Client: My target is a blue (type 1) copper domain-containing protein from an unclassified Mesorhizobium, possibly just one domain of it: MSNTVTVEIRNFAFHPARAEINPGDKVIWRNHDHMGHSALRQREPLFDTGVLLSGESSLPITFDAESDNEGFEYFCEPHPQMKGTVVSKSDK

My starting design is this nanobody: QVQLVESGGGLVQPGGSLRLSCAASRSLSDFGLMGWYRQAPGKERESVASHLYSGKAYYADSVKGRFTISRDNAKNTVYLQMNSLKPEDTAVYYCTTEYSDSREQSWGQGTQVTVSS

Predicted complex (target, then binder):
């Protein structure tokens, strides 16, 4: 049974900035800002929420692979200095 | 501040078309996102379409297949082609931009679109 973790986009940032999940979990991004935002990773595993307008949420994105401790880094495509990380690690 | 000047609004019958233009006072390369919002009388402002500088476009479900956002970088202009217009498309349409490197969002003064028989 996978879990779904929500990353909240608020005040030009991702919350949590470092989302810790287990392999097989899903992540949803939800935009609370009045500006458009996205979560885009251009290295494997590739993902792109597309632009989320105010009040919108992404489709769930599944993370089957484990990451290292640096995690899967991503950024907001409209605002490239907005960065976040998904860390996918088994609890053991 | 960037200045945004909308044009192309007007009165049109249902099923008609209009093309809105939004001229920016700066290069479009300064903006991470450009878009169109609308506000009908008594309603909240809503997003209609947005355009990443990369060329990717996003649309509200209510306008998908009928509206197309585009741009001309040489003229610093963003367009909204509106086809198959319906009375519920009646609103003031606002051009918006968001700088790629700041929290600044800019809005034009708006252009009225009225769809009525």
């Amino acid at each position: 049974m996978s879990n779904t973790v929500t990353v909240e986009i608020r005040n030009f940032a991702f919350h949590p900035a470092r989302a810790e999940i287990n392999p097989g979990d899903k992540v949803i991004w939800r935009n609370h800002d009045h500006m458009g935002h996205s979560a885009l990773r251009q290295r494997e595993p590739l993902f792109d929420t597309g632009v989320l307008l105010s009040g919108e949420s992404s489709l769930p994105i599944t993370f089957d692979a484990e990451s290292d401790n640096e995690g899967f880094e991503y950024f907001c495509e409209p605002h490239p200095q907005m960065k976040g990380t998904v860390v996918s690690k088994s609890d053991k | 501040q960037v200045q945004l000047v909308e044009s192309g609004g007007g009165l049109v019958q249902p099923g008609g078309s209009l093309r809105l233009s939004c001229a920016a006072s700066r290069s479009l390369s300064d903006f991470g996102l450009m878009g169109w919002y609308r506000q009908a009388p008594g309603k909240e402002r809503e997003s209609v379409a947005s355009h990443l500088y990369s060329g990717k476009a996003y649309y509200a479900d209510s306008v998908k297949g009928r509206f197309t956002i585009s741009r001309d970088n040489a003229k610093n202009t963003v367009y909204l082609q509106m086809n198959s217009l319906k009375p519920e498309d009646t609103a003031v349409y606002y051009c918006t931009t968001e700088y790629s490197d700041s929290r600044e969002q800019s809005w034009g003064q708006g252009t009225q679109v009225t769809v009525s028989s």

How does it sit?

Consultant: It lies across a patch of target loops. With each chain numbered sequentially, not by an antibody scheme, binder Leu33, Leu52 and Tyr58 gather around target Val51, while binder Lys56 pairs with target Asp48 and Glu77. CDR3 reaches target Phe12, Met35, Gly36 and His79, and framework Ser47 rests on target Leu53. All structures and binding outcomes here are computed, not measured.

Client: Binder Gly32, in CDR1, grazes target Pro78. True or false: G32L changes binding very little compared with the starting design.

Consultant: False; predicted binding deteriorates. The mutant has no reliable pose, so I can only suspect that leucine crowds the neighbouring target loop.

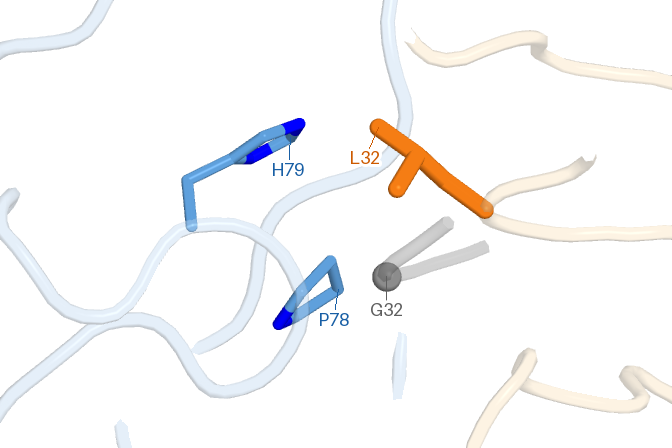
G32L near target Pro78 and His79, with the old side chain gray, the new one orange and target residues blue. Only one of the repeated predictions is pictured each time, with dashes for its possible hydrogen bonds; a bond that most other predictions lack is treated as absent in the text.

Client: In CDR3, Glu98 lies against target Met35 and hydrogen-bonds to His79 and the Gly36 backbone, while binder Arg103 rests on target Phe12. Is binding preserved in E98S+R103P?

Consultant: No, it's predicted to fall, so the starting design remains the current lead. The mutant's placement is uncertain, and neither substitution can be blamed alone.

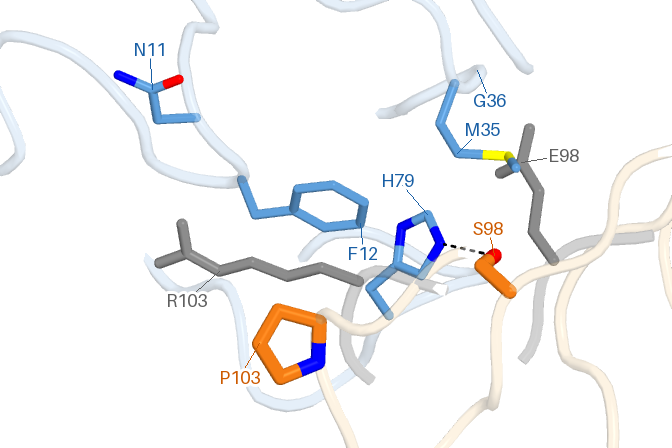
E98S+R103P with target Phe12, Met35, Gly36 and His79.

Client: Binder Ser100 only brushes target Pro78, His79 and Pro80. Would you keep or drop S100W+R103P, which also replaces that arginine on target Phe12?

Consultant: Keep it; predicted binding improves, making this the current lead. Trp100 lies against target Pro78 and Pro80, and Pro103 retains the Phe12 contact. Binder Asp101 now meets target His79 and hydrogen-bonds to the backbones of Pro78 and Gln81. Aromatic rings suit proline surfaces, and Pro103 may stiffen CDR3, but the credit belongs to the pair.

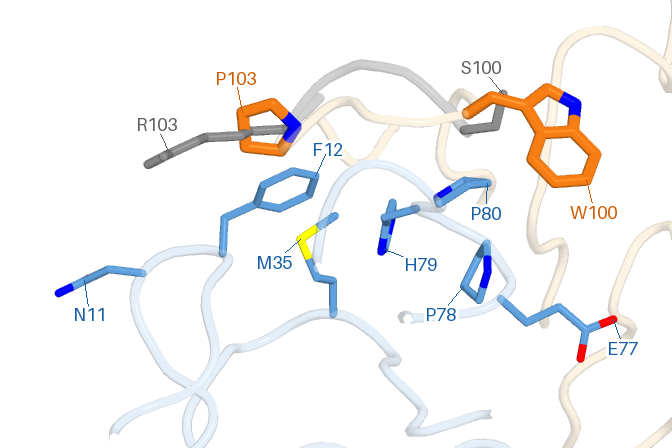
S100W+R103P with target Phe12, Pro78, His79 and Pro80.

Client: K56Y+D101G replaces that aspartate and binder Lys56, which forms salt bridges with target Asp48 and Glu77. Which binds more strongly, mutant or current lead?

Consultant: The current lead, by a wide predicted margin. No dependable pose emerges. Tyrosine cannot form salt bridges and glycine may loosen CDR3, though their effects can't be separated.

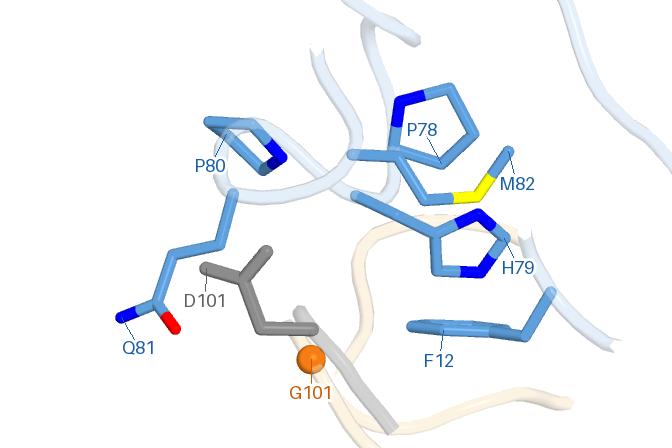
D101G, overlaid on the earlier design's pose, near target Pro78, His79 and Gln81.

Client: E98D shortens the binder glutamate that meets target Met35, Gly36 and His79. True or false: binding changes very little.

Consultant: True, as modelled, and the current lead stays. Asp98 keeps the His79 hydrogen bond but gives up the other contacts, and binder Gln105 comes off target His34. A shorter polar group seems sufficient here.

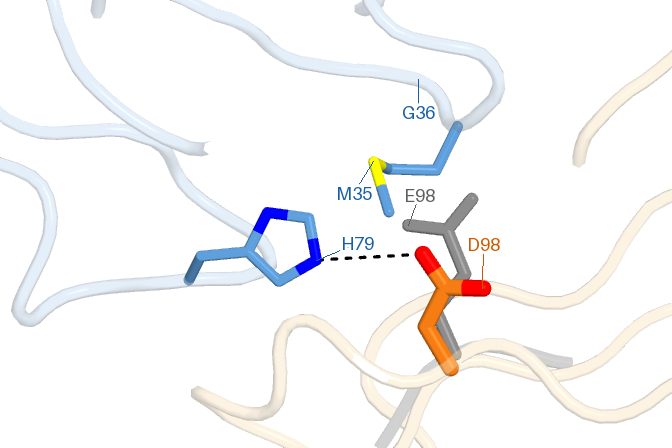
E98D beside target Met35, Gly36 and His79.

Client: Binder Leu33 nestles against target Gly36, Val51 and Pro78, while Ser50 in CDR2 skims target Val51 and Leu53. Is binding preserved in L33Q+S50W?

Consultant: No, the prediction drops sharply, with no clear placement. Glutamine may be too polar for that hydrophobic patch, tryptophan too large for serine's space, or both.

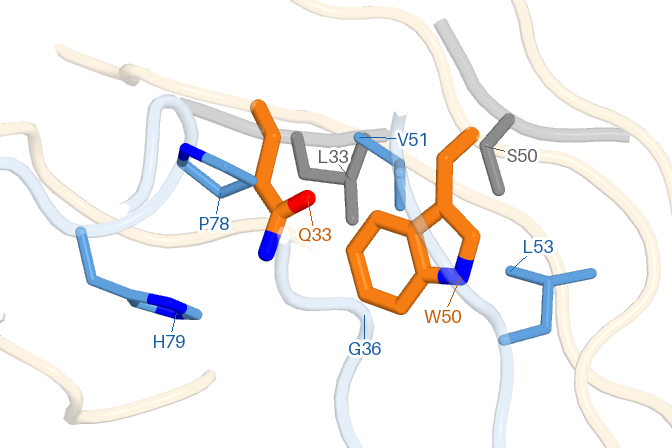
L33Q+S50W with target Gly36, Val51, Leu53 and Pro78.

Client: Back at binder Glu98, hydrogen-bonded to target Gly36 and His79, would you keep or drop E98L?

Consultant: Drop it; computed binding suffers badly. There is no trustworthy pose, but leucine's side chain cannot hydrogen-bond, whereas the tolerated aspartate can. Polarity probably matters here.

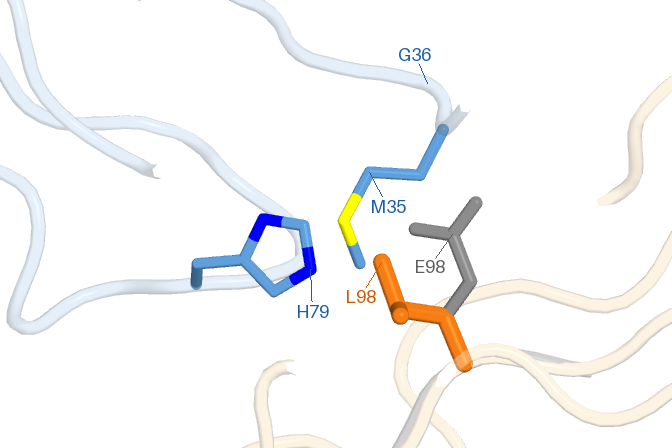
E98L, overlaid on the earlier design's pose, near target Met35, Gly36 and His79.

Client: Binder Tyr58, in CDR2, leans on target Val51. How does Y58D rank against the current lead?

Consultant: They look equivalent in the predictions, so Tyr58 stays. Asp58 hydrogen-bonds to the Val51 backbone, while hydrogen bonds vanish between binder Tyr37 and target His34, and between binder Glu98 and target His79. The gain may offset the losses.

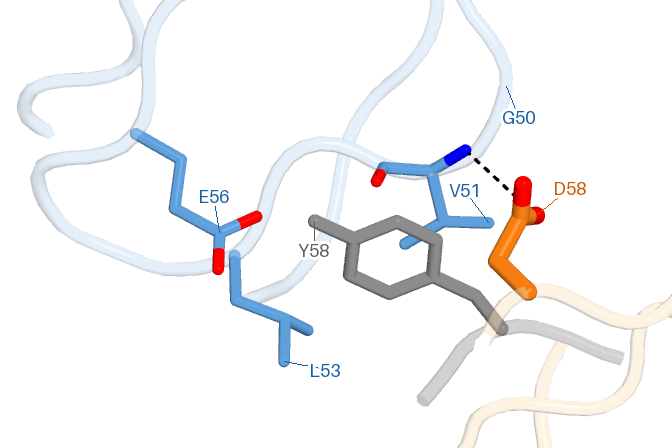
Y58D beside target Gly50, Val51, Leu53 and Glu56.

Client: Binder Ser102 sits at the fringe of target Phe12, Met35 and His79. True or false: S102R changes binding very little.

Consultant: False; predicted binding improves, and Arg102 joins the current lead. The contacts don't explain why: arginine touches the same residues just as lightly, and binder Asp101 loses its backbone hydrogen bond to target Pro78.

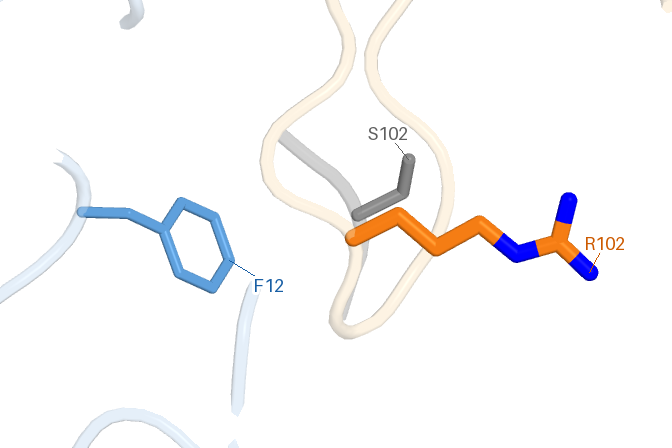
S102R beside target Phe12.

Client: Binder Glu98 still engages target Met35, Gly36 and His79. Is binding preserved with E98S alone in this background?

Consultant: Preserved and improved, the predictions say, so this becomes the current lead. Ser98 keeps the Met35 contact and the His79 hydrogen bond. Binder Leu33 now reaches target Met35, and binder Tyr37 bonds to that residue's backbone and meets target Ser54. Binder Lys56 loses its salt bridges, however, and Asp101 leaves target His79.

The smaller side chain may let the nanobody settle closer around Met35. Since E98S+R103P fares worse in the starting design, the benefit seems to depend on the surrounding CDR3.

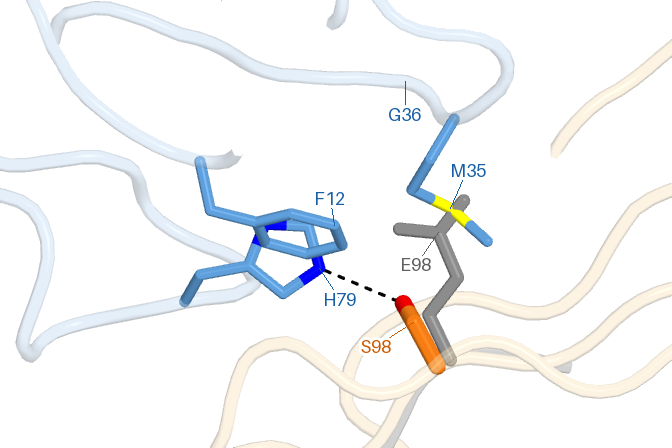
E98S with target Phe12, Met35, Gly36 and His79.

Client: Binder Leu33 now contacts target Met35, Gly36, Val51 and Pro78, and binder Thr97 just reaches Met35. Keep or drop L33V+T97Y?

Consultant: Drop it; expected binding is far weaker, and the pose is unresolved. Valine may be too short to span those loops, or tyrosine may crowd the base of CDR3.

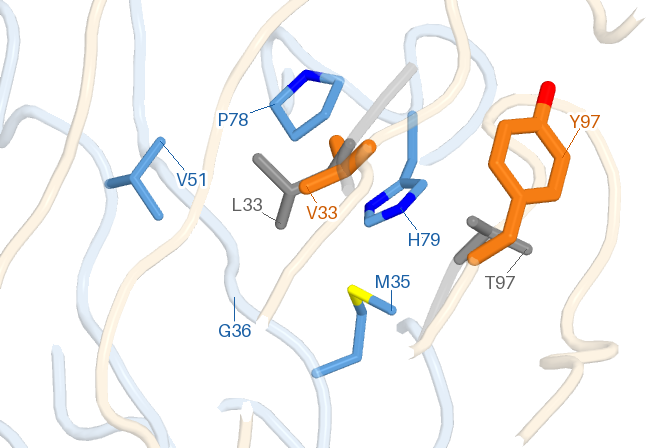
L33V+T97Y, overlaid on the earlier design's pose, near target Met35, Gly36, Val51 and Pro78.

Client: Binder Trp100 covers target Pro78 and Pro80. Binder Gln105 touches target Met35 and hydrogen-bonds to the His34 backbone. Rank W100Y+Q105W against the current lead.

Consultant: The current lead is predicted to bind much more strongly. Tyr100 keeps only Pro80, while Trp105 lies against target Phe12, His34 and Met35 without the hydrogen bond. Binder Lys56 regains its salt bridge to target Glu77, and binder Tyr37 leaves target Ser54. Trading a backbone bond for bulk may be costly, but neither substitution is isolated.

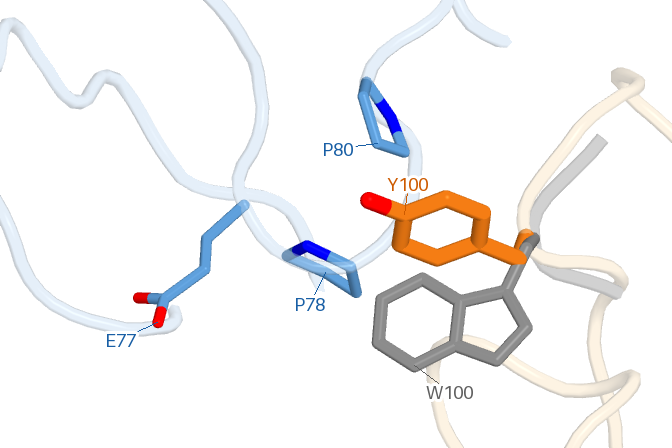
W100Y beside target Glu77, Pro78 and Pro80.

Client: Binder Leu52, in CDR2, spans target Val51 and Pro78. True or false: L52H changes binding very little.

Consultant: False; modelled binding deteriorates severely, leaving no credible pose. A flat, polar histidine is probably a poor replacement for leucine between those nonpolar side chains.

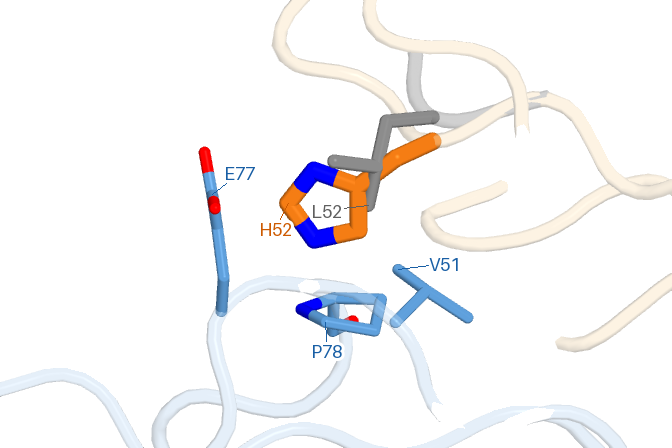
L52H, overlaid on the earlier design's pose, near target Val51, Glu77 and Pro78.

Client: W100L replaces the binder tryptophan on target Pro78 and Pro80. Is binding preserved?

Consultant: Yes, essentially preserved in the predictions, and the current lead keeps Trp100. Leu100 holds only Pro80, and binder Leu52 leaves target Val51. However, binder Tyr53 picks up target Glu77 and Pro78, and binder Trp107 meets target His34. These shifts may compensate, so an aromatic ring seems optional.

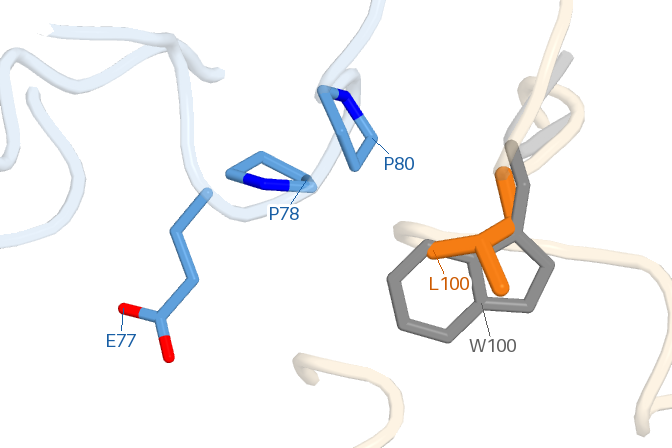
W100L beside target Glu77, Pro78 and Pro80.

Client: Binder Ser98 touches target Met35 and hydrogen-bonds to His79. Would you keep or drop S98I?

Consultant: Drop it; predicted binding suffers heavily, with no settled placement. Isoleucine removes the hydroxyl and adds branched bulk. As with leucine, a greasy side chain appears ill-suited to this spot.

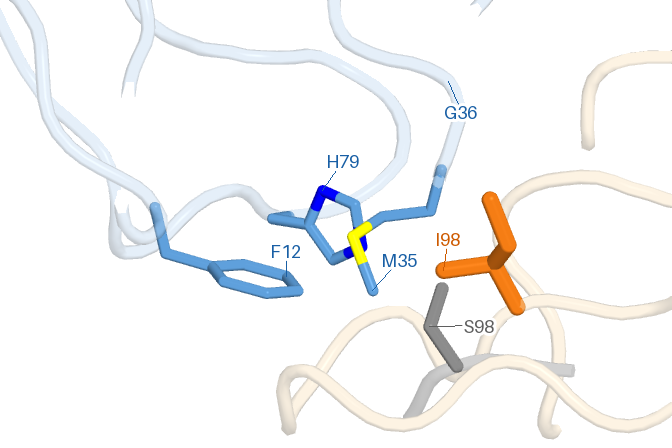
S98I with target Phe12, Met35, Gly36 and His79.

Client: Binder Gly32 lightly touches target Pro78, as binder Tyr59 does target Leu53 and Glu56. Which binds more strongly, G32E+Y59W or the current lead?

Consultant: The current lead, by far, as computed. The mutant can't be placed reliably. Together with G32L, this suggests little room at position 32, though Trp59 could also be responsible.

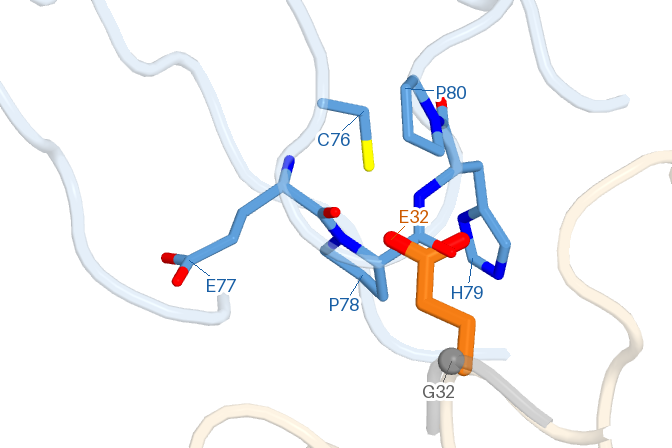
G32E, overlaid on the earlier design's pose, near target Glu77, Pro78 and His79.

Client: Binder Ser50 grazes target Leu53, and binder Gln105 holds the target's His34 backbone and Met35. True or false: S50R+Q105V changes binding very little.

Consultant: False; predicted binding falls steeply, without a convincing pose. Valine cannot make glutamine's side-chain hydrogen bond, and arginine may not fit near target Leu53. Either could account for it.

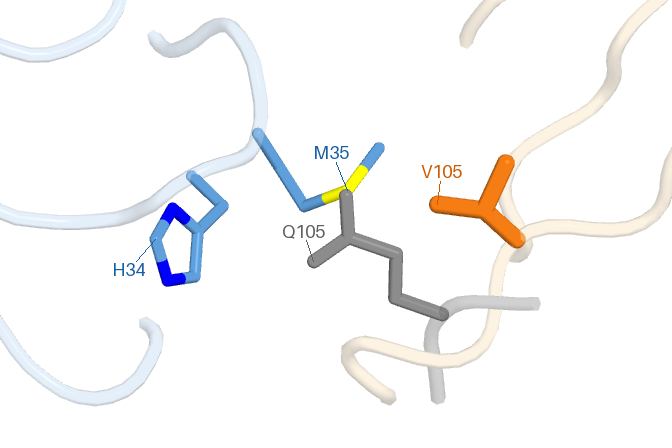
Q105V beside target His34 and Met35.

Client: S98R replaces the binder serine next to target Met35 and His79. Is binding preserved?

Consultant: No, it's expected to be greatly reduced, and the new contacts are uncertain. Arginine is polar but long and positively charged, so polarity alone seems insufficient.

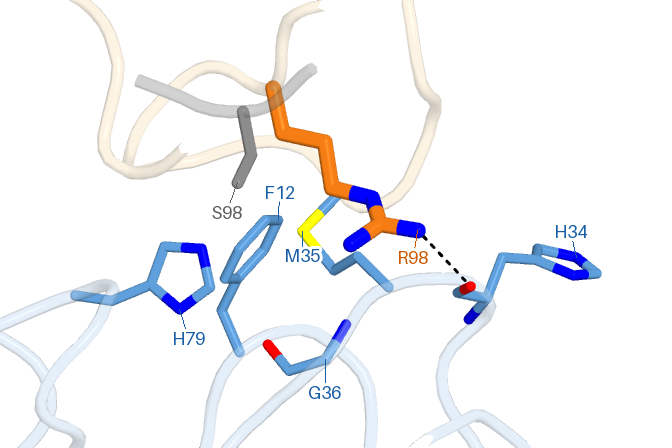
S98R with target His34, Met35, Gly36 and His79.

Client: Binder Tyr58 rests on target Gly50 and Val51. Keep or drop Y58R?

Consultant: Drop it; modelled binding is far poorer, with no firm pose to explain it. Aspartate is tolerated in an earlier lead, so arginine's length or charge is a likelier cause than the missing ring.

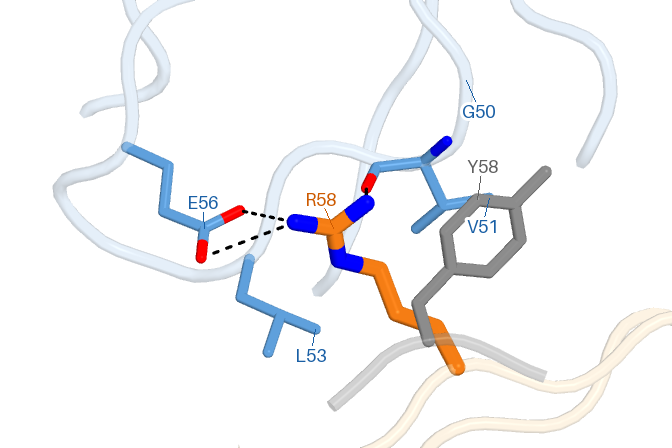
Y58R beside target Gly50, Val51, Leu53 and Glu56.

Client: Which design comes out best overall?

Consultant: The one carrying E98S+S100W+S102R+R103P: QVQLVESGGGLVQPGGSLRLSCAASRSLSDFGLMGWYRQAPGKERESVASHLYSGKAYYADSVKGRFTISRDNAKNTVYLQMNSLKPEDTAVYYCTTSYWDRPEQSWGQGTQVTVSS

It is predicted to bind far better than the starting design, with moderate confidence in the modelled interface.

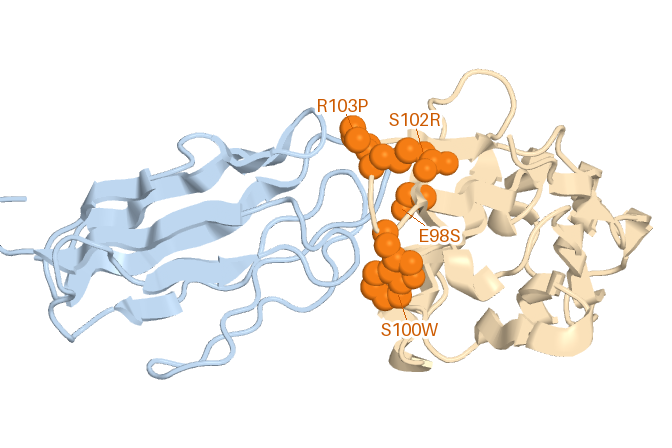
The whole final complex, with the target pale blue, the binder pale orange and side chains that differ from the start as orange spheres.

Client: So what does this target want from a binder?

Consultant: The predictions favor a hydrophobic core with hydrogen bonds alongside. Binder Leu33 and Leu52 cover target Val51 and Pro78, flanked by Tyr58 on target Gly50 and Val51 and Ser47 on target Leu53. Binder Tyr37 and Gln105 offer polar groups to the target backbone around His34.

In CDR3, they favor serine at 98 facing target His79, with acidic side chains also workable, and tryptophan or leucine at 100 against target Pro80. Pro103 on target Phe12 helps as part of a pair, and Arg102 helps for reasons unclear.

They argue against leucine, isoleucine or arginine at binder position 98, histidine at 52, arginine at 58 and enlarging Gly32. More tentatively, because the evidence comes from paired substitutions, they discourage bulk at 50 and replacing Leu33 or Gln105.